Scientist: The target is an antibiotic biosynthesis monooxygenase from Microbacteriaceae: MPDSADPVTLIATFRAQQGQGSTVMSLISAYGEVVRAEPGNIFFDIYTDRDDSHAFVIIERYQNHDAFQQHLGGAAGAEFNSHLGPLIEGDGSELQFLRMAP

The starting minibinder is: QRERERERERERERERARRELEAVLRAIAENLERIIEDLGGSPEERRRFYRMQARPIEQYARYVGVPDFRFDR

The two are predicted to dock like this:
């Protein structure tokens, strides 16, 4: 079991449906402003692949597990996901949680 | 014998931590389910939204050592 005080760092990925890249970028950019205002968010950095503007990569870090849990349960994220769902391939973001190198 | 007692104590502590974490995840899932219900929509739209919420929570649950956690349970 990880220590609840440990920072949480992750990569989130998803791919916008063909033709929806700009719409998704606008949506995630607006949501990113809300996430960065969360007390426990350290950063929320939005990227697309250099060669594929539909392939989104978000790099995130939260102060601890409590902060990430508050983020997961937030209404703003639920609203964002309700708008994002029809615009992307698949059933949501893939998450990859990271460990700091020794 | 003292070593066995210390090992049992650590096991109980791990199990307590797991139960507490599962309870936190359950509370999050229940609150999000209410938000999903309040948004309305067609049955298809609600199923898609449900999966969009469930996926990240279940992925996080695996990361924190509760791999059997399911959003709808």
């Amino acid at each position: 079991m990880p220590d609840s005080a440990d920072p949480v760092t992750l990569i989130a990925t998803f791919r916008a449906q063909q033709g929806q890249g700009s719409t998704v970028m606008s949506l995630i950019s607006a949501y990113g402003e809300v996430v960065r205002a969360e007390p426990g968010n350290i950063f929320f950095d939005i990227y697309t692949d250099r060669d594929d503007s539909h392939a989104f990569v978000i790099i995130e870090r939260y102060q601890n597990h409590d902060a990430f849990q508050q983020h997961l349960g937030g209404a703003a994220g639920a609203e964002f996901n309700s708008h994002l769902g029809p615009l992307i391939e698949g059933d949501g973001s893939e998450l990859q949680f990271l460990r700091m190198a020794p | 014998q003292r070593e066995r007692e210390r090992e049992r104590e650590r096991e109980r502590e791990r199990e307590r931590a797991r139960r507490e974490l599962e309870a936190v995840l359950r509370a999050i899932a229940e609150n999000l389910e209410r938000i999903i219900e309040d948004l309305g929509g067609s049955p298809e739209e609600r199923r898609r939204f449900y999966r969009m919420q469930a996926r990240p929570i279940e992925q996080y649950a695996r990361y924190v050592g509760v791999p059997d956690f399911r959003f709808d349970r």

Colleague: All structures and binding outcomes here are computed predictions, and none has been measured.

Scientist: The first mutant is p.Asn31Glu. In the binder's first helix, Asn31 only grazes target Gly73. Should this edit be avoided?

Colleague: Not necessarily; it's predicted to be neutral. Glutamate also just brushes Gly73, so its charge seems to find no partner. The starting design remains our reference.

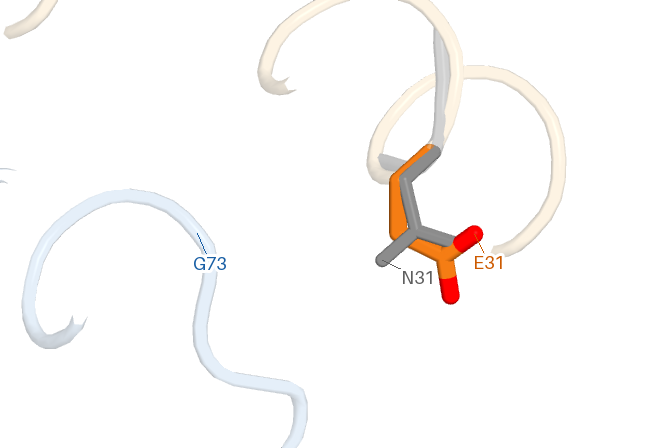
The p.Asn31Glu edit near target Gly73, with the old side chain in gray, the new one in orange and target residues in blue. Dashes in these pictures mark polar contacts in a single prediction; the description keeps to bonds found in a majority of the models.

Scientist: Next is p.Val24Ile/p.Ile28Ala/p.Leu39Ile/p.Ile57Phe. Binder Val24 and Ile28 rest on target Gln69, Leu39 skims target Ser82, and Ile57, in the second helix, meets target Leu72. True or false: this mutant and the reference bind about equally?

Colleague: False; the mutant is predicted to bind worse. Ile39 settles against Ser82 and Phe57 keeps Leu72, but Ile24 hardly reaches Gln69 and the small Ala28 loses it. Thinner packing there may hurt, though no edit is isolated.

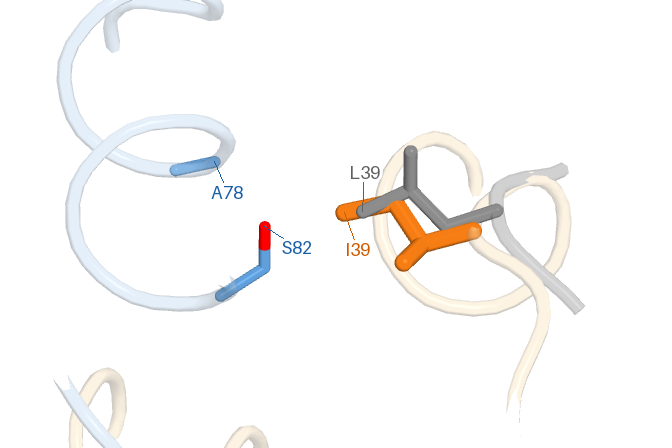
The p.Leu39Ile edit with target Ala78 and Ser82.

Scientist: Binder Ala17, in the first helix, has only a glancing contact with target Met1. What's the verdict on p.Ala17Lys?

Colleague: Neutral, with predicted binding essentially unchanged. The longer lysine gets no firmer hold on Met1, so we keep alanine.

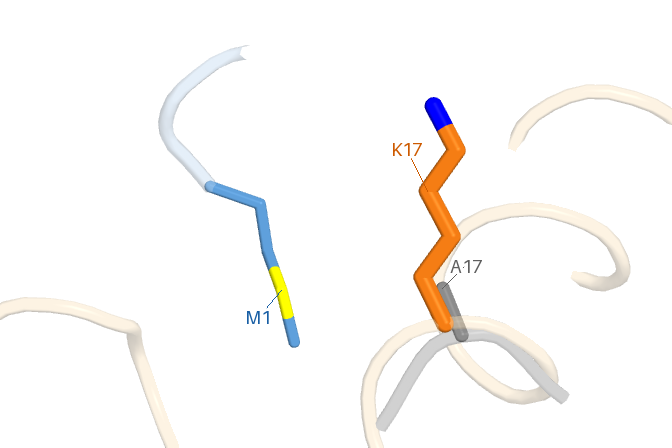
The p.Ala17Lys edit near target Met1.

Scientist: Now p.Ile28Tyr/p.Leu32Phe/p.Arg55Tyr/p.Ile57Leu. Binder Ile28, Leu32 and Ile57 touch target Gln69, Gly73 and Leu72, respectively. In the second helix, Arg55 lies against target Gly92, hydrogen-bonds to the Ser93 backbone and forms a salt bridge with Glu94. Should we avoid this set?

Colleague: Yes, predicted binding drops sharply. Tyr28 adds a hydrogen bond to the Gln69 backbone, Phe32 shifts to target Ala78, and Leu57 keeps Leu72. Tyr55 hydrogen-bonds to Glu94 but loses the salt bridge and the Ser93 bond. That loss is a plausible cause, as is the added bulk in the first helix.

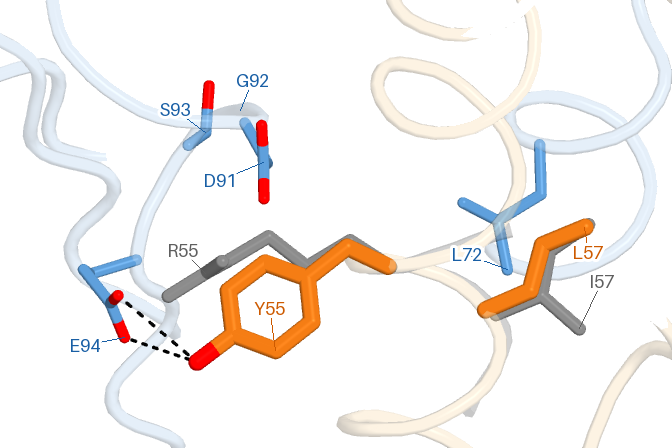
The p.Arg55Tyr/p.Ile57Leu edits with target Leu72, Asp91, Gly92, Ser93 and Glu94.

Scientist: Take p.Val66Lys, in the binder's tail, where valine has no lasting target contact. I claim the mutant and the reference bind about equally. True or false?

Colleague: False; predicted binding is weaker. Lysine doesn't engage the target either, so the contacts don't explain the drop. Valine stays.

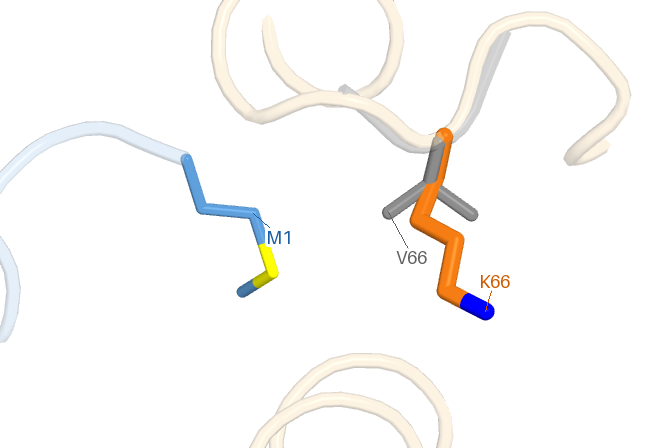
The p.Val66Lys edit with target Met1.

Scientist: What's the verdict on p.Ala17Glu/p.Glu30Asp/p.Leu39Ile/p.Pro56Asn? Binder Ala17 and Leu39 skim target Met1 and Ser82, Glu30 makes no stable contact, and Pro56, within the second helix, leans on target Leu95.

Colleague: Favourable: predicted binding improves, and this becomes the reference. Glu17 and Asp30 remain peripheral, Ile39 sits against Ser82, and Asn56 lightly touches target Leu72, Asn81, Ser93 and Leu95. Replacing proline restores a backbone hydrogen-bond donor and may steady the helix, but no single edit can take the credit.

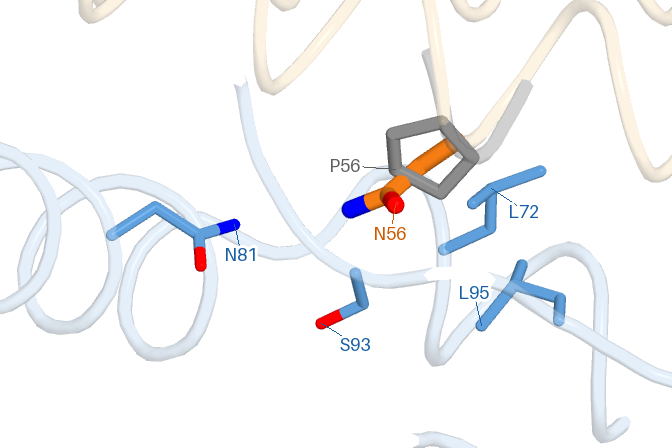
The p.Pro56Asn edit with target Leu72, Asn81, Ser93 and Leu95.

Scientist: Near the end of the binder's tail, Asp72 makes no regular contact with the target. Should p.Asp72Leu be avoided?

Colleague: No, it's predicted to boost binding, and the reference takes it on. The leucine makes no regular contact either. Removing a negative charge might help against an acidic target, but that's conjecture.

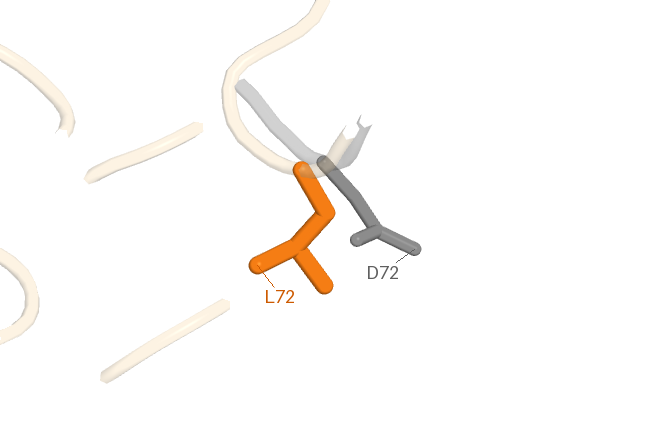
The p.Asp72Leu edit, with no target residue close enough to be drawn.

Scientist: In the first helix, binder Leu32 covers target Gly73. True or false: p.Leu32Val binds about as well as the reference?

Colleague: False; it's expected to bind worse, so leucine stays. Valine still touches Gly73, and binder Asn31 even gains a hydrogen bond to that glycine's backbone. The contacts give no clear cause, though valine is shorter and less comfortable in a helix.

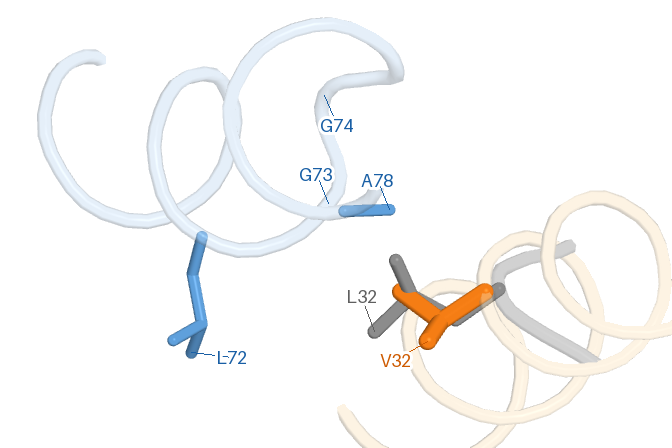
The p.Leu32Val edit with target Leu72, Gly73, Gly74 and Ala78.

Scientist: Binder Gln59, in the second helix, hydrogen-bonds to the backbone of target Ser93 and Leu95 and also rests against Leu95. What's the verdict on p.Gln59Leu?

Colleague: Unfavourable, with much weaker predicted binding. Leucine keeps the Leu95 contact but can't make the hydrogen bonds. Its branched shape may also fit poorly against this strand edge, so the lost bonds needn't be the whole explanation.

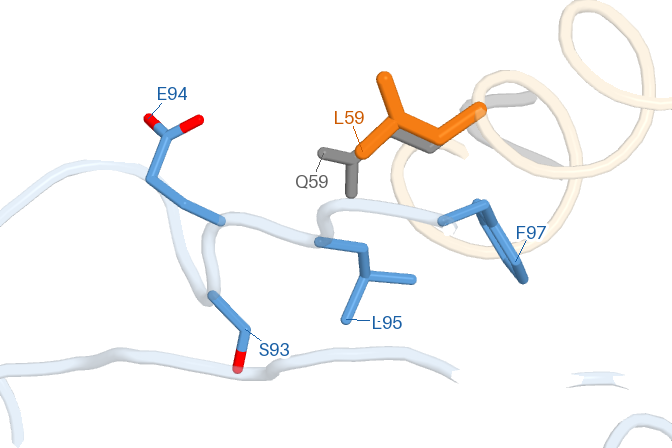
The p.Gln59Leu edit with target Ser93, Glu94, Leu95 and Phe97.

Scientist: Binder Phe49, in the second helix, lies across Ala78, Asn81 and Ser82 on a target helix. Should we avoid p.Phe49Trp?

Colleague: Not necessarily; the prediction is neutral, and the reference stands. Tryptophan hydrogen-bonds to the Ser82 backbone but gives up Ala78 and Asn81, perhaps an even trade.

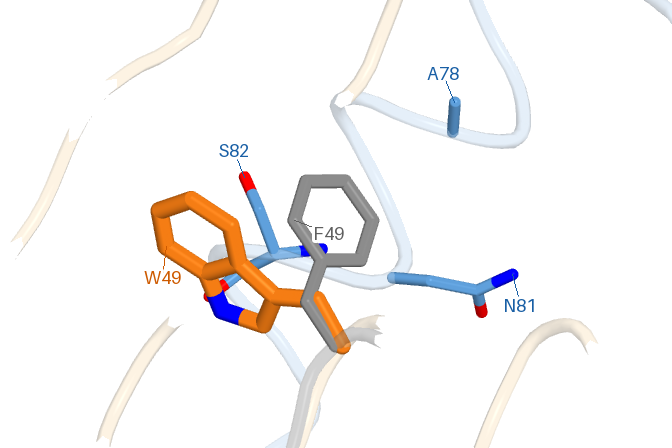
The p.Phe49Trp edit with target Ala78, Asn81 and Ser82.

Scientist: One helical turn along, binder Met52 nestles among target Asn81, Leu84, Gly85 and Gly92. My claim is that p.Met52Phe and the reference bind about equally. True or false?

Colleague: True, according to the predictions. Phenylalanine keeps those contacts and also reaches target Ile88. The neighbouring glycines probably leave room for a ring, but with no clear gain, methionine stays.

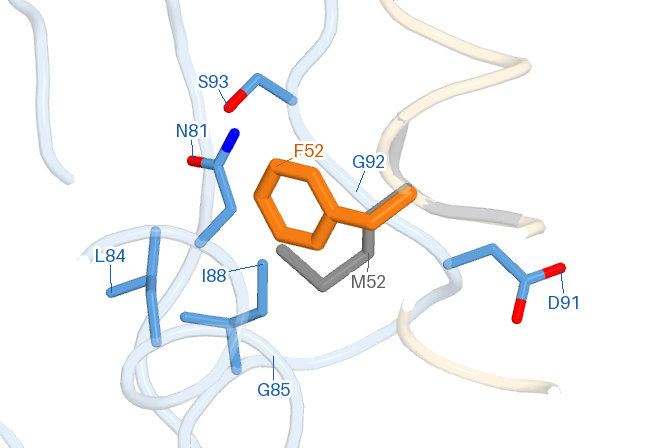
The p.Met52Phe edit with target Asn81, Leu84, Gly85, Ile88, Asp91, Gly92 and Ser93.

Scientist: In the second helix, binder Tyr60 hydrogen-bonds to target His65 and Gln69 and packs against them, Phe68, Leu72 and Phe97. What's the verdict on p.Tyr60Val?

Colleague: Unfavourable: predicted binding falls steeply. Valine retains only Phe68 and Leu72 and makes neither hydrogen bond. This pocket seems to need a large ring with a polar tip, and valine supplies neither.

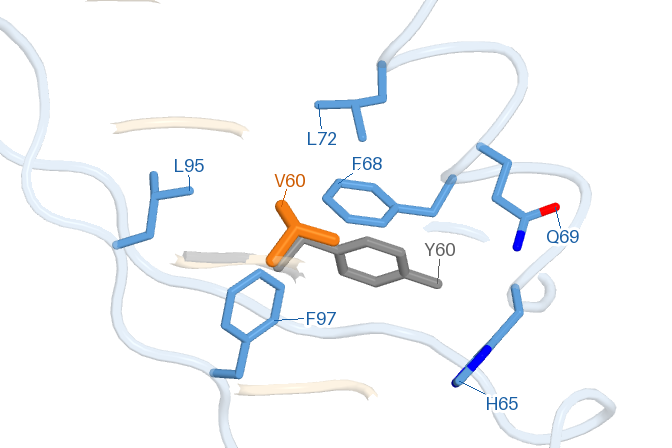
The p.Tyr60Val edit with target His65, Phe68, Gln69, Leu72, Leu95 and Phe97.

Scientist: Consider p.Ile28Val/p.Leu32Asn/p.Arg55Phe/p.Tyr63Trp. Binder Ile28 and Leu32 meet target Gln69 and Gly73, Arg55 engages target Gly92, Ser93 and Glu94, and Tyr63, late in the second helix, touches target Pro2, His65 and Phe97. Should this combination be avoided?

Colleague: Yes, the predicted loss is large. Val28 moves to target Leu72, Asn32 hydrogen-bonds to that residue's backbone, and Trp63 trades Pro2 for target Val8. Phe55 keeps its neighbours but loses the hydrogen bond and salt bridge. Suspicion again falls on replacing arginine, though positions 28 and 32 also change both times.

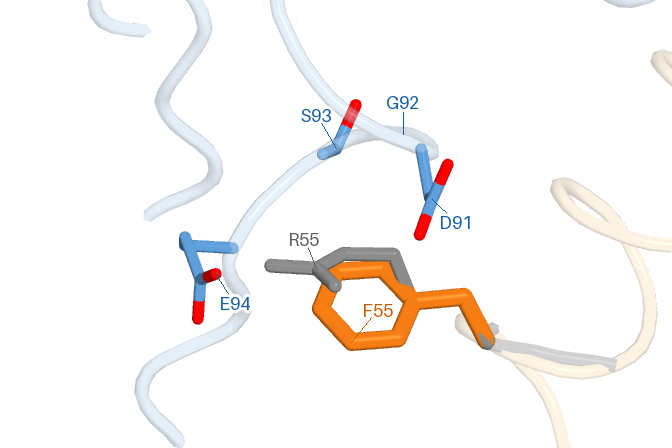
The p.Arg55Phe edit with target Asp91, Gly92, Ser93 and Glu94.

Scientist: Binder Arg18, in the first helix, just brushes target Met1. True or false: p.Arg18Lys and the reference bind about equally?

Colleague: True; they're predicted to be similar, and arginine stays. Lysine keeps the charge and sits more firmly against Met1, but the target's chain end probably offers little grip.

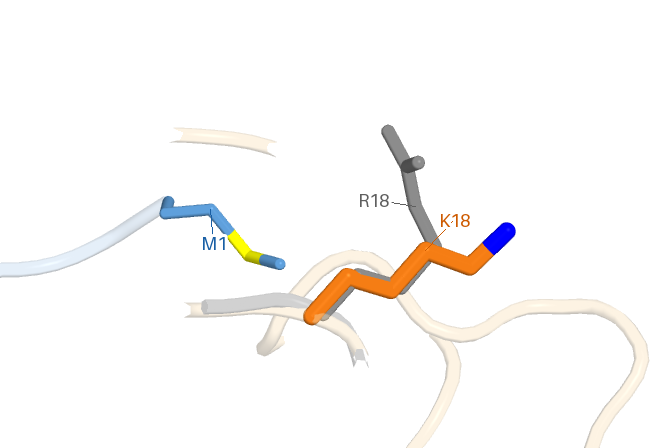
The p.Arg18Lys edit near target Met1.

Scientist: Back to binder Phe49, against target Ala78, Asn81 and Ser82. What's the verdict on p.Phe49Leu?

Colleague: Favourable: modelled binding improves, so the reference now carries it. Leucine keeps Asn81 and Ser82. Binder Gln53 now touches Ala78 and hydrogen-bonds to Asn81, while binder Met52 reaches target Asp91. A smaller side chain may let these neighbours settle in, which would fit the lack of gain from tryptophan.

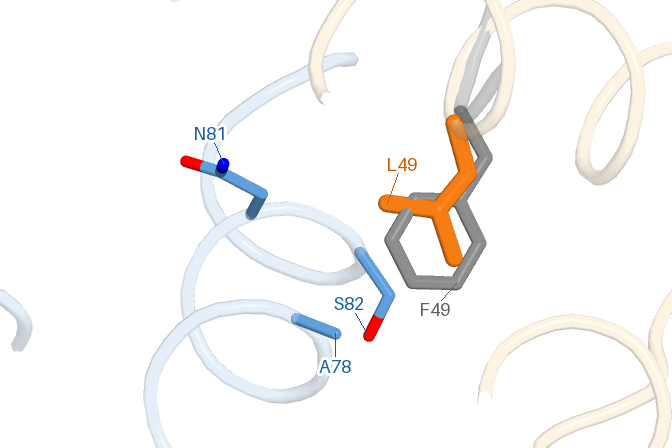
The p.Phe49Leu edit with target Ala78, Asn81 and Ser82.

Scientist: Binder Gln59 still hydrogen-bonds to the backbone of target Ser93 and Leu95. Should p.Gln59Met be avoided?

Colleague: Not necessarily; it's predicted to be neutral, so glutamine stays. Methionine touches Leu95 and loses the hydrogen bonds, just as leucine does, so that loss alone can't explain leucine's steep drop. Glutamine and methionine are both unbranched and flexible, suggesting that shape matters here, although the two comparisons use slightly different references.

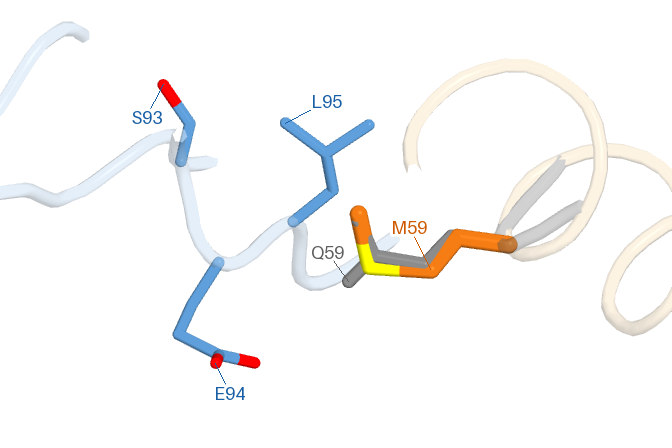
The p.Gln59Met edit with target Ser93, Glu94 and Leu95.

Scientist: Now p.Ala23Val/p.Leu32Val/p.Met52Ile/p.Gln53Asn. Binder Ala23, in the first helix, has no stable target contact, and Leu32 covers target Gly73. Met52 meets target Asn81, Gly85, Asp91 and Gly92, while Gln53 touches target Ala78 and hydrogen-bonds to Asn81. True or false: mutant and reference bind about equally?

Colleague: False; the mutant is predicted to bind worse. Val23 stays clear of the target, Val32 keeps Gly73, Ile52 retains only Asn81, and Asn53 keeps the hydrogen bond but loses Ala78. The reduced reach may hurt, but p.Leu32Val is unfavourable by itself and could account for the decline.

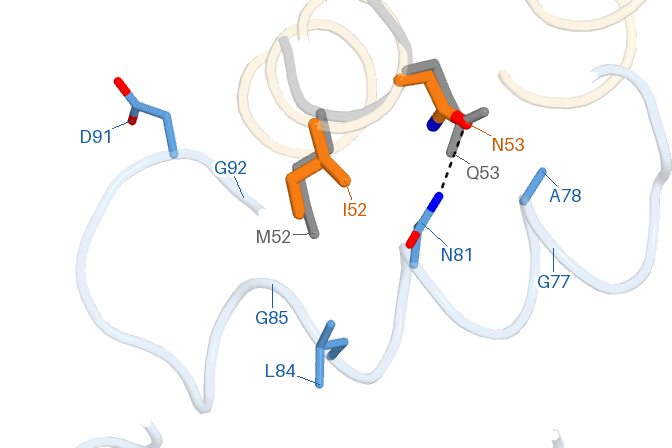
The p.Met52Ile/p.Gln53Asn edits with target Gly77, Ala78, Asn81, Leu84, Gly85, Asp91 and Gly92.

Scientist: Which design is best overall?

Colleague: The one carrying p.Ala17Glu/p.Glu30Asp/p.Leu39Ile/p.Phe49Leu/p.Pro56Asn/p.Asp72Leu. It has a confidently modelled interface and is predicted to bind far better than the start. Its sequence is: QRERERERERERERERERRELEAVLRAIADNLERIIEDIGGSPEERRRLYRMQARNIEQYARYVGVPDFRFLR

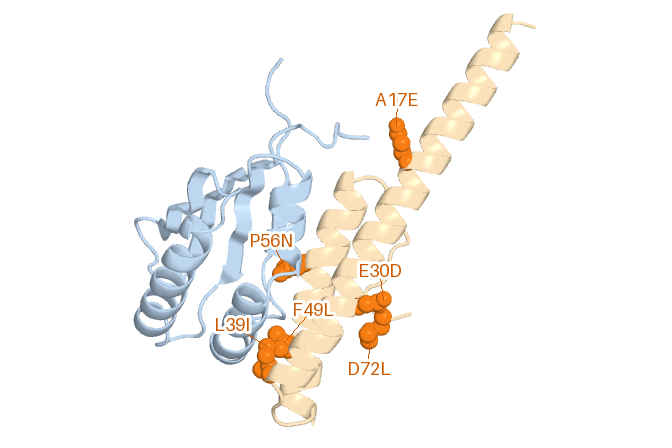
The final complex, with the target in pale blue, the binder in pale orange and the side chains that differ from the start as orange spheres.

Scientist: So what does this target want from a binder?

Colleague: The predictions favour an interface carried mainly by the binder's second helix. Tyr60 supplies a ring and hydroxyl to the pocket around target His65, Phe68, Gln69, Leu72 and Phe97, flanked by binder Ile57 and Tyr63. Position 59 suits unbranched glutamine or methionine beside target Leu95. Position 52 accepts methionine or phenylalanine near target Gly85 and Gly92, and position 49 prefers leucine to an aromatic ring, with Gln53 bonding to target Asn81.

Binder Arg51 and Arg55 pair with target Asp91 and Glu94 and look worth keeping, though neither is tested alone. In the first helix, Ile28, Leu32, Ile35 and Ile39 provide hydrophobic cover for the target surface from Gln69 to Glu79. The tail does better with leucine than aspartate at 72, for unclear reasons.

The predictions argue against valine at binder positions 60 or 32, leucine at 59 and lysine at 66, and more tentatively against an aromatic ring at 55.